How does a binder grip a surface that mixes many acidic side chains with tyrosines, small nonpolar patches and exposed backbone? Covering the nonpolar parts can be rewarding, but any charged or polar group buried along the way needs a partner to replace the water it loses.

The target is a DUF2283 domain-containing protein from a Chloroflexota bacterium, possibly just one domain of it: MMVRYDREADAAYVYVSGPIPDGGVAYTEDVSVRGYYERGIDYDAEDRILGYEFLNVSRGVDLSDLPHRDELATLFAERGIRVLGGVEGA

The binder starts as this nanobody: QVQLVESGGGLVQAGDSLRLACAASGITSSIAIMGWFRQAPGKEREYIARISVSFGSEYYADSVKGRYTISRDNAKNTAYLQMNSLKPEDTANYYCAAFSKGRFVDGSEDLDYWGQGTQVTVSS

Backbone model:
């Protein structure tokens, strides 16, 4: 699993299984928390998870209740992306 | 493959408004973010606004906050930049750019696709 983090756009995208072919995303599920920890799950036409989209990343990222939560937390820690509720004494 | 084409630039006077458009074509379902940059002669490129395709959330640089509004027409795959109360220091080449979630992009660019730019000139 790999992450692209665009600091200027304040956005991160996580690829679960590697590069997504053009047109491979069939739909996105909005799983945003409280309307401002914006996050989404991208699926293929067979309802398999392709990736995760996070916006406003500088506010910290909420990983609660996500599939792959532990892997996402590890990946974001390696990239210096702050995860809410998972960072004691930040 | 995505192509971005900007329009709506021109010569205006200080205090005027302009509306830029960025039309996306090709495999547009992969676009996660559409944004606007500007670059004045001899200056570094400035990221001025972006909009999320999925969520509609907006970002603005402090230099344009309160004067510029970004929006998107999903049916047309087009992003708009409404520029109000224009100042001579807003004179620049304005570029549309897109972040694609369907591609793994290698290199120094923050965004996957770029338009060719549209010139905005604000005379005093």
């Amino acid at each position: 699993m790999m992450v692209r983090y665009d600091r200027e756009a304040d956005a991160a995208y996580v690829y679960v299984s590697g590069p997504i072919p053009d047109g491979g995303v069939a739909y996105t599920e909005d799983v945003s928390v409280r309307g401002y920890y914006e996050r989404g799950i991208d699926y293929d036409a067979e309802d398999r998870i392709l990736g995760y989209e996070f916006l406003n990343v500088s506010r910290g990222v909420d990983l609660s209740d996500l599939p792959h939560r532990d892997e996402l937390a590890t990946l974001f820690a390696e990239r210096g992306i702050r995860v809410l509720g998972g960072v004691e004494g930040a | 493959q995505v192509q971005l084409v900007e329009s709506g630039g021109g010569l205006v006077q200080a205090g005027d408004s302009l509306r830029l458009a960025c039309a996306a074509s090709g495999i547009t379902s992969s676009i996660a973010i559409m944004g606007w940059f500007r670059q004045a002669p001899g200056k570094e490129r400035e990221y001025i606004a972006r909009i999320s395709v999925s969520f509609g959330s907006e970002y603005y640089a402090d230099s344009v906050k309160g004067r510029y509004t970004i929006s998107r027409d999903n049916a047309k795959n087009t992003a708009y930049l409404q520029m109000n109360s224009l100042k001579p220091e807003d004179t620049a080449n304005y570029y549309c750019a897109a972040f694609s979630k369907g591609r793994f992009v290698d290199g120094s660019e923050d965004l996957d696709y770029w338009g060719q730019g549209t010139q905005v000139t604000v005379s005093s």

Residues are numbered sequentially along each chain, without an antibody numbering scheme. All structures and binding effects here are computed, and none is measured. Each round makes one replacement in the parent, the best design so far.

## Round 1: S100D

What does S100D do in the binder's CDR3? It is predicted to leave binding about the same, so the parent stays. Serine and aspartate both hydrogen-bond to target R4 through their backbone, and the added charge finds no salt bridge.

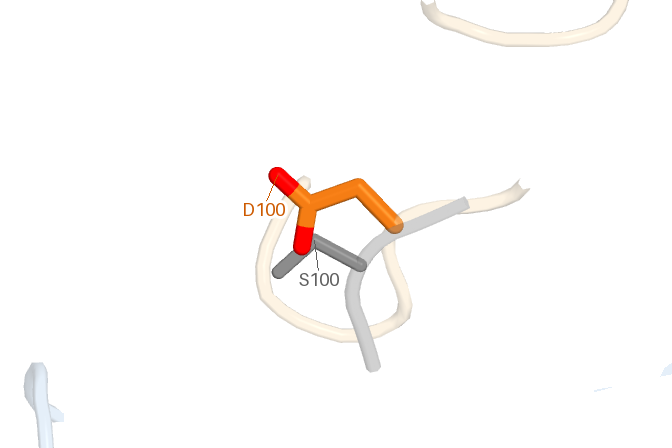
S100D, with no target residue near enough to draw; close-ups show old side chains in gray, new ones in orange and target residues in blue. Dashes in these pictures mark polar contacts in a single prediction; the discussion ignores those that don't recur across predictions.

## Round 2: K101Y

And K101Y, next door? This is predicted to weaken binding greatly and is dropped. Binder K101 lies against target Y13 and D42, forms a salt bridge with D42 and makes a backbone hydrogen bond to Y15. The variant cannot be placed reliably, but losing the positive charge beside an acid is a plausible cause.

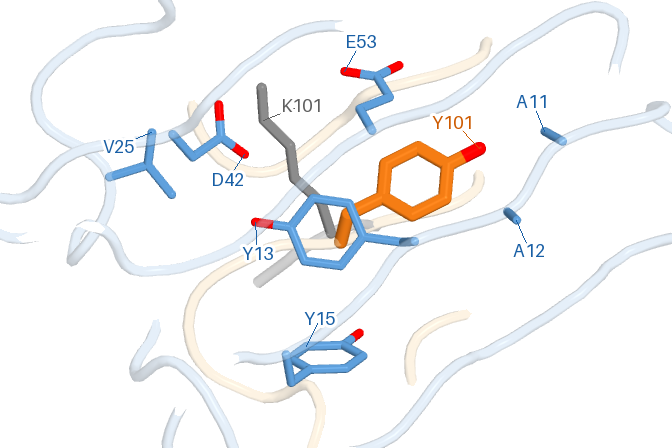
K101Y overlaid on the parent's pose, with target Y13, Y15, D42 and E53.

## Round 3: A32M

How does A32M fare in CDR1? It is expected to help, and this design becomes the parent. Alanine only grazes target E53, whereas methionine rests against both E53 and Y13. Its flexible, nonpolar chain probably fills spare room, outweighing the contacts that binder F55 loses with target G40 and E53. Binder D110 also no longer sits close to the like charge of target E8.

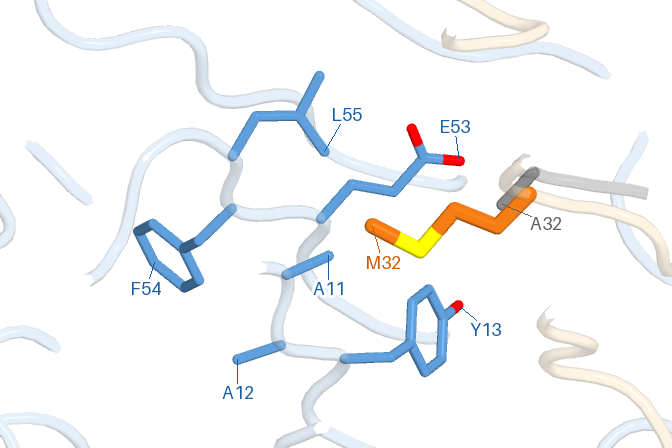
A32M with target Y13, E53 and nearby residues.

## Round 4: E109D

Does shortening a CDR3 acid with E109D matter? Little change in binding is predicted, and E109 remains. The glutamate merely brushes target R4 and the aspartate has no lasting contact, so there seems little to lose.

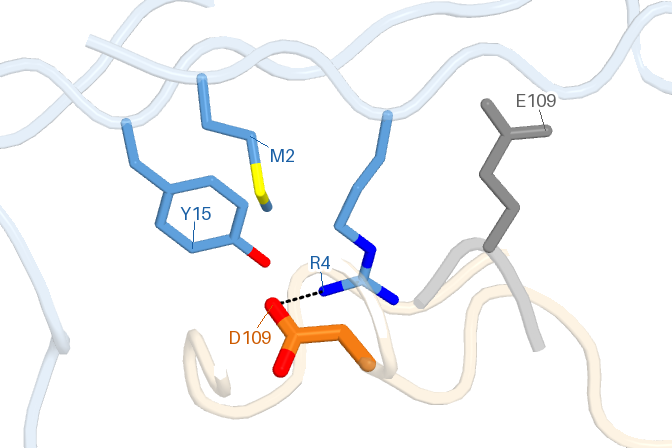
E109D with target M2, R4 and Y15, the old binder overlaid on the new pose.

## Round 5: S54D

What follows from S54D in CDR2? It is expected neither to help nor to hurt, so the parent is unchanged. The serine's hydrogen bond to target E53 gives way to aspartate contacts with T28 and E53, near the negative charges of D42 and E53. Elsewhere, binder G102 gains a backbone hydrogen bond to target Y15, and binder D110 meets target R4. These gains may offset the repulsion.

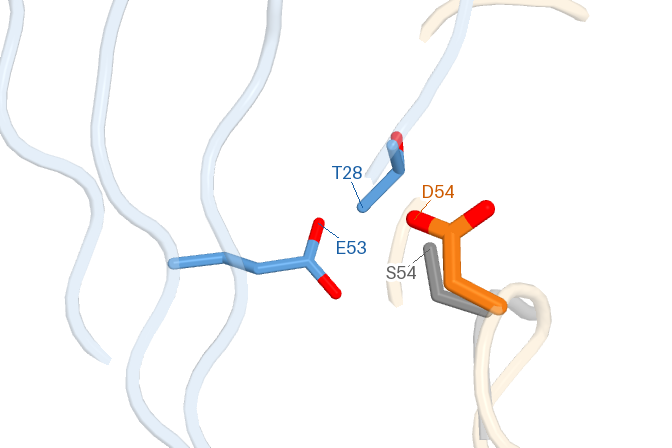
S54D with target T28 and E53.

## Round 6: S100K

What about S100K in CDR3? The lysine is expected to hurt and is not kept. The backbone hydrogen bond to target R4 survives, so the contacts do not explain the loss. A long positive side chain may be unwelcome near that arginine.

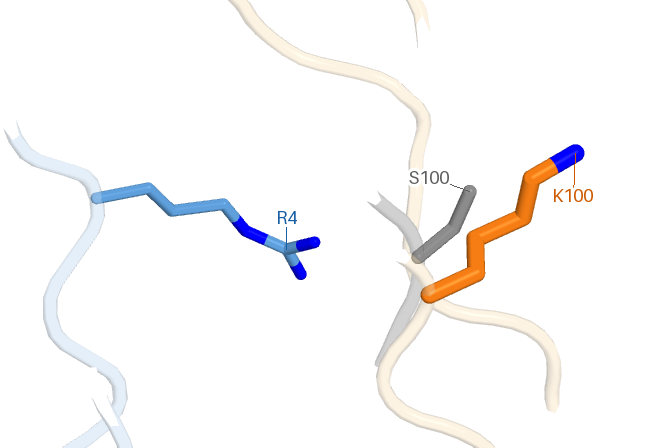
S100K with target R4.

## Round 7: D112H

How does D112H affect CDR3? Predicted binding holds roughly level, and D112 stays. Aspartate forms a salt bridge with target R4 but sits near the like-charged D6. Histidine gives up the bridge to touch and hydrogen-bond D6, apparently an even trade. Binder F99 also loses contact with target R4, while binder F55 regains target G40.

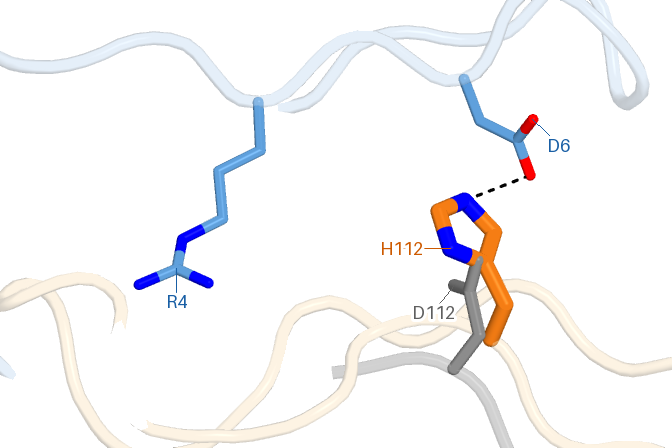
D112H with target R4 and D6.

## Round 8: M32G

What happens with M32G in CDR1? It is predicted to weaken binding sharply, so methionine is retained. Glycine loses the packing against target Y13 and scarcely reaches E53, although binder F55 recovers its contact with target G40. The order of methionine, alanine and glycine suggests that filling this space matters, and glycine may also loosen the loop.

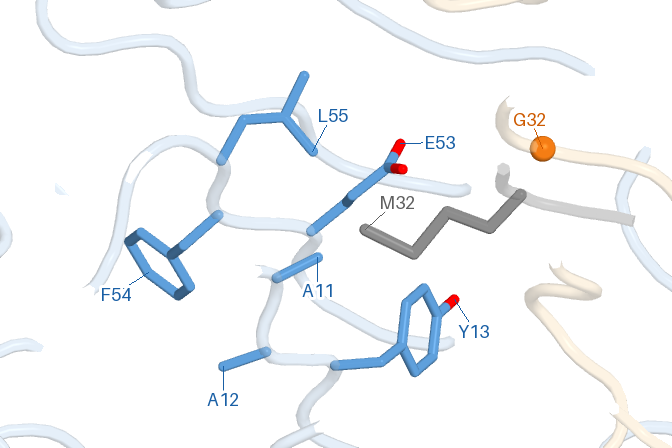
M32G with target Y13, E53 and nearby residues.

## Round 9: S54T

Does S54T make a difference in CDR2? No real shift in binding is expected, and the parent stands. Threonine's hydroxyl bonds to target E53 as serine's does, and its extra methyl group finds no new partner.

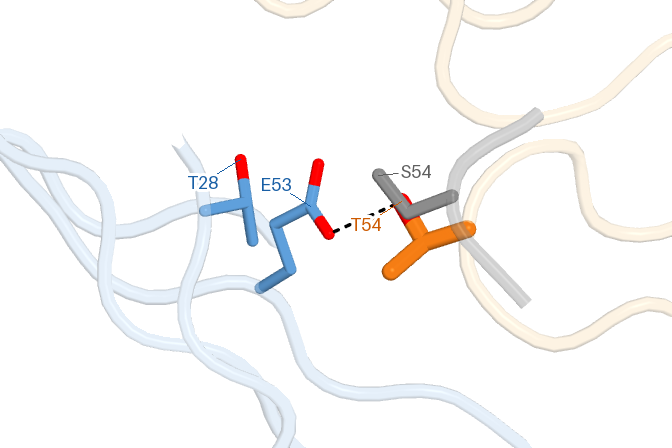
S54T with target T28 and E53.

## Round 10: F55E

How does CDR2 take F55E? The replacement is expected to hurt badly and is set aside. Binder F55 lies against target D30, E38, R39 and L55. With no trustworthy pose for the variant, the reason is an inference: glutamate removes a broad nonpolar ring and brings negative charge toward two acids.

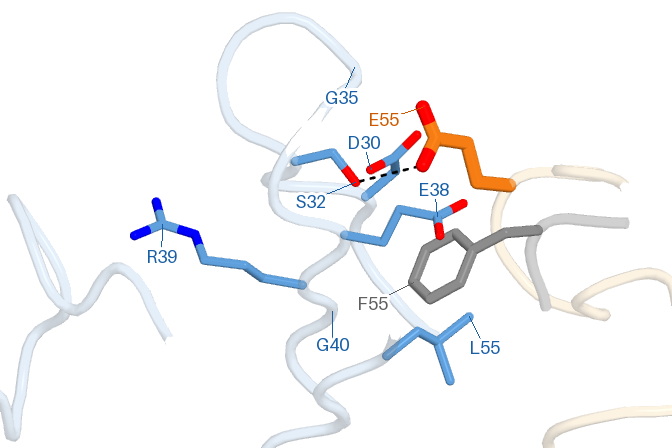
F55E with target D30, E38, R39, L55 and their neighbors.

## Round 11: G102M

What comes of G102M in CDR3? Binding is predicted to be much as before, so G102 stays. Glycine lightly touches target Y15 and I20, while methionine reaches D22. A nonpolar chain probably earns little from lying against an acidic loop residue.

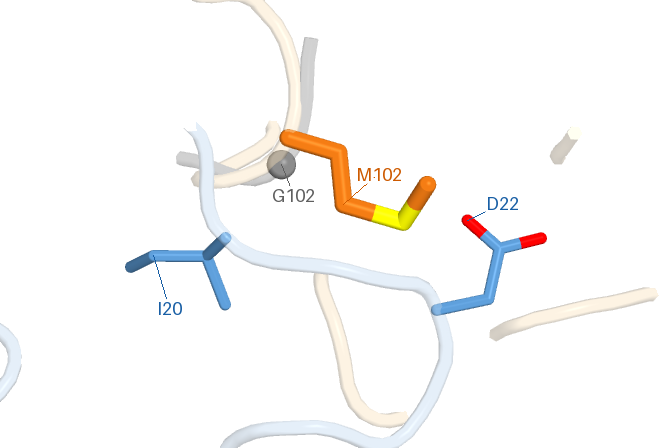
G102M with target I20 and D22.

## Round 12: G107R

And G107R, further along CDR3? It is expected to have little effect and is not carried forward. A faint contact with target M2 becomes an equally faint one with R4. Binder R103 gains a backbone hydrogen bond to target R4, and binder L111 gains packing and a backbone hydrogen bond with target D6, yet these bring no clear predicted benefit.

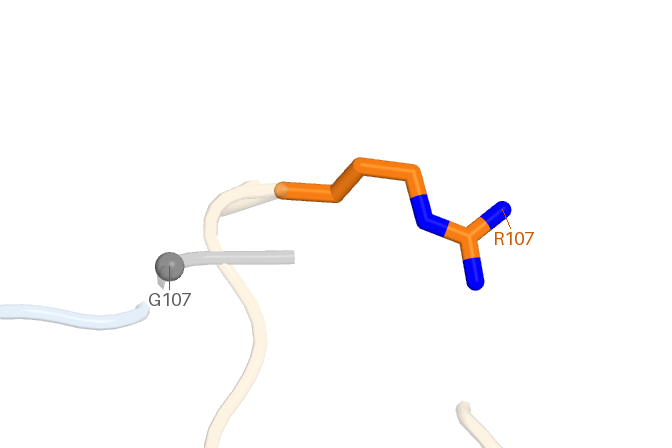
G107R, the old binder overlaid on the new pose, with no target residue near enough to draw.

## Round 13: K101P

What is the effect of K101P in CDR3? Proline is predicted to weaken binding severely, and lysine is kept. In this parent, K101 forms salt bridges with target D42 and E53, lies against Y13 and bonds to Y15 through its backbone. The variant has no dependable pose. Like tyrosine, proline lacks the charge, which is the likely shared problem; it also has no backbone NH and restricts the loop's shape.

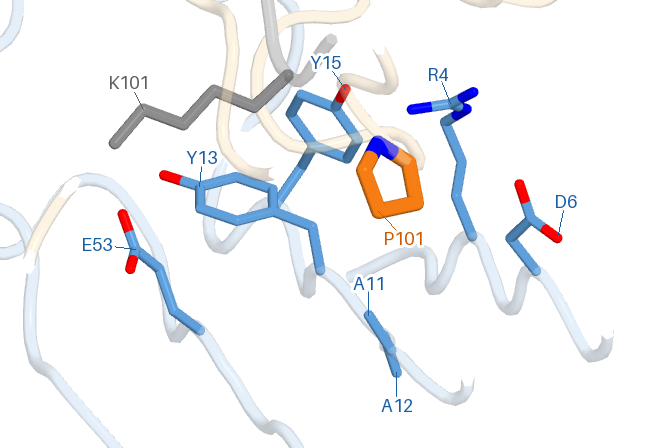
K101P overlaid on the parent's pose, with target Y13, Y15, E53 and nearby residues.

## Round 14: F55Y

What does adding a hydroxyl through F55Y do in CDR2? It is expected to hurt, so F55 remains. Tyrosine still rests on target D30 and L55 and forms hydrogen bonds to the backbone of R39 and G40. However, it loses packing with E38 and R39, and binder S54 loses its bond to target E53. Together with F55E, this suggests that the spot suits a wholly nonpolar ring.

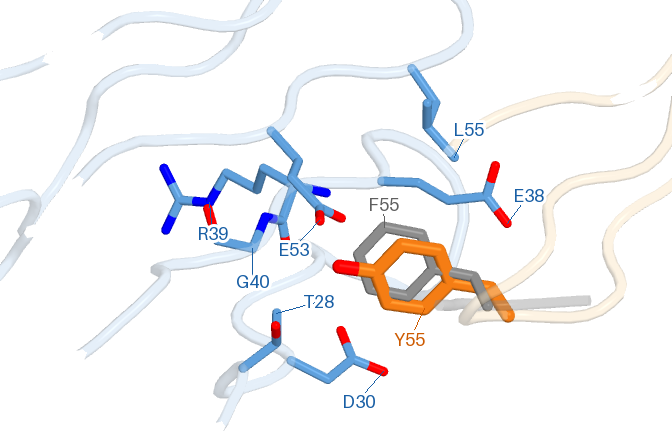
F55Y with target D30, R39, G40, L55 and their neighbors.

## Round 15: F104Y

How does the same swap, F104Y, fare in CDR3? It is predicted to strengthen binding and gives the new parent. Tyrosine keeps phenylalanine's contacts with target M2, Y15 and P19 and extends them to G18. Binder R103 and L111 also gain the contacts with target R4 and D6 seen in round 12. Those brought no clear benefit there, so the ring's wider coverage is the likelier cause.

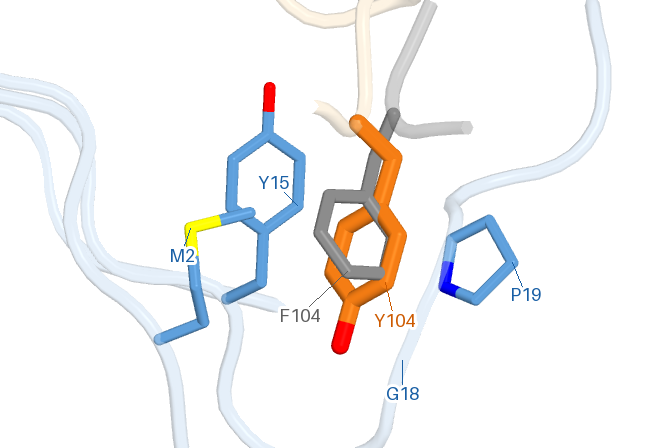
F104Y with target M2, Y15, G18 and P19.

## Round 16: Y104R

What if that position changes again, with Y104R? Arginine is predicted to weaken binding, and tyrosine stays. The packing on target M2, Y15, G18 and P19 disappears, with no stable contact in its place. Backbone hydrogen bonds from binder R103 to target R4 and Y15, and from binder L111 to target D6, go too. The ring seems to anchor this stretch of the loop.

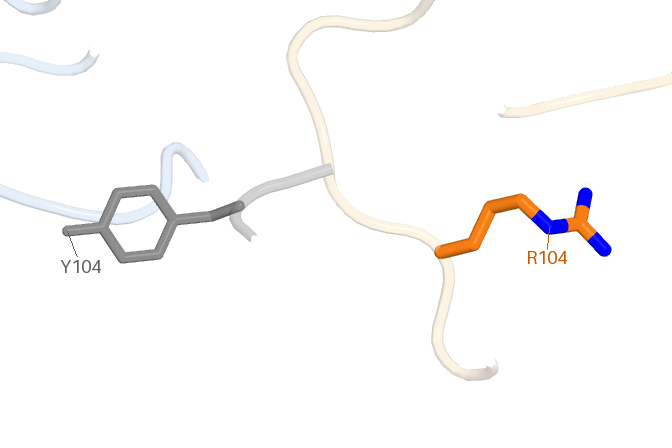
Y104R, the old binder overlaid on the new pose, with no target residue near enough to draw.

## Round 17: S30N

What does S30N do in CDR1? It is expected to help and is adopted. Serine has no consistent target contact, but asparagine's longer amide side chain hydrogen-bonds to the backbone of target I20 and P21. Binder S29 also gains a bond to the backbone of target G23. Fastening CDR1 to this loop probably outweighs the packing lost between binder K101 and target E53, whose salt bridge persists.

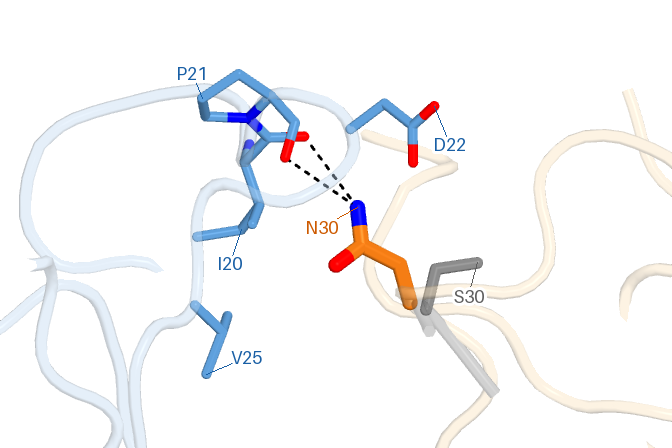
S30N with target I20, P21, D22 and V25.

## What does this target want?

The best design overall carries A32M, F104Y and S30N, and is predicted to bind far more strongly than the starting nanobody.

Its sequence is: QVQLVESGGGLVQAGDSLRLACAASGITSNIMIMGWFRQAPGKEREYIARISVSFGSEYYADSVKGRYTISRDNAKNTAYLQMNSLKPEDTANYYCAAFSKGRYVDGSEDLDYWGQGTQVTVSS

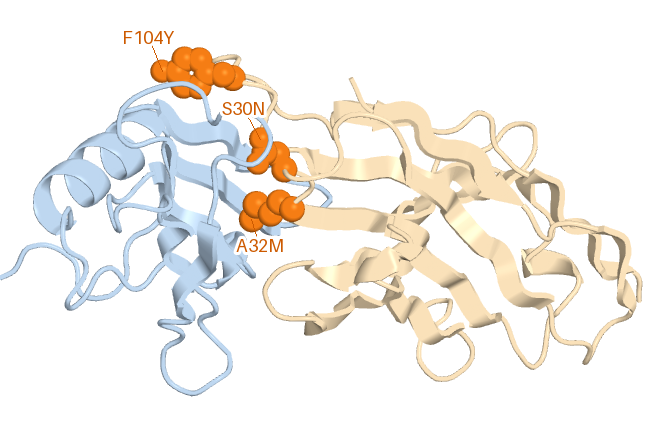
The final complex, with the target in pale blue, the binder in pale orange and the side chains changed from the start as orange spheres.

The predictions favor a lysine at binder position 101 to pair with target D42 and E53, and a space-filling methionine at 32 against target Y13. They favor aromatic rings at two binder positions: phenylalanine at 55, beside target L55 and R39, and tyrosine at 104, over target M2, Y15, G18 and P19. At binder position 30, they favor an amide that reaches the target's loop backbone.

Binder positions 54, 102, 107, 109 and 112 tolerate the replacements tried, with no predicted gain. The modelled results argue against removing the charge at 101, shrinking 32, adding polarity at 55, or placing a long positive side chain at 100 or 104. An extra hydrogen bond appears worthwhile only when the surrounding fit survives.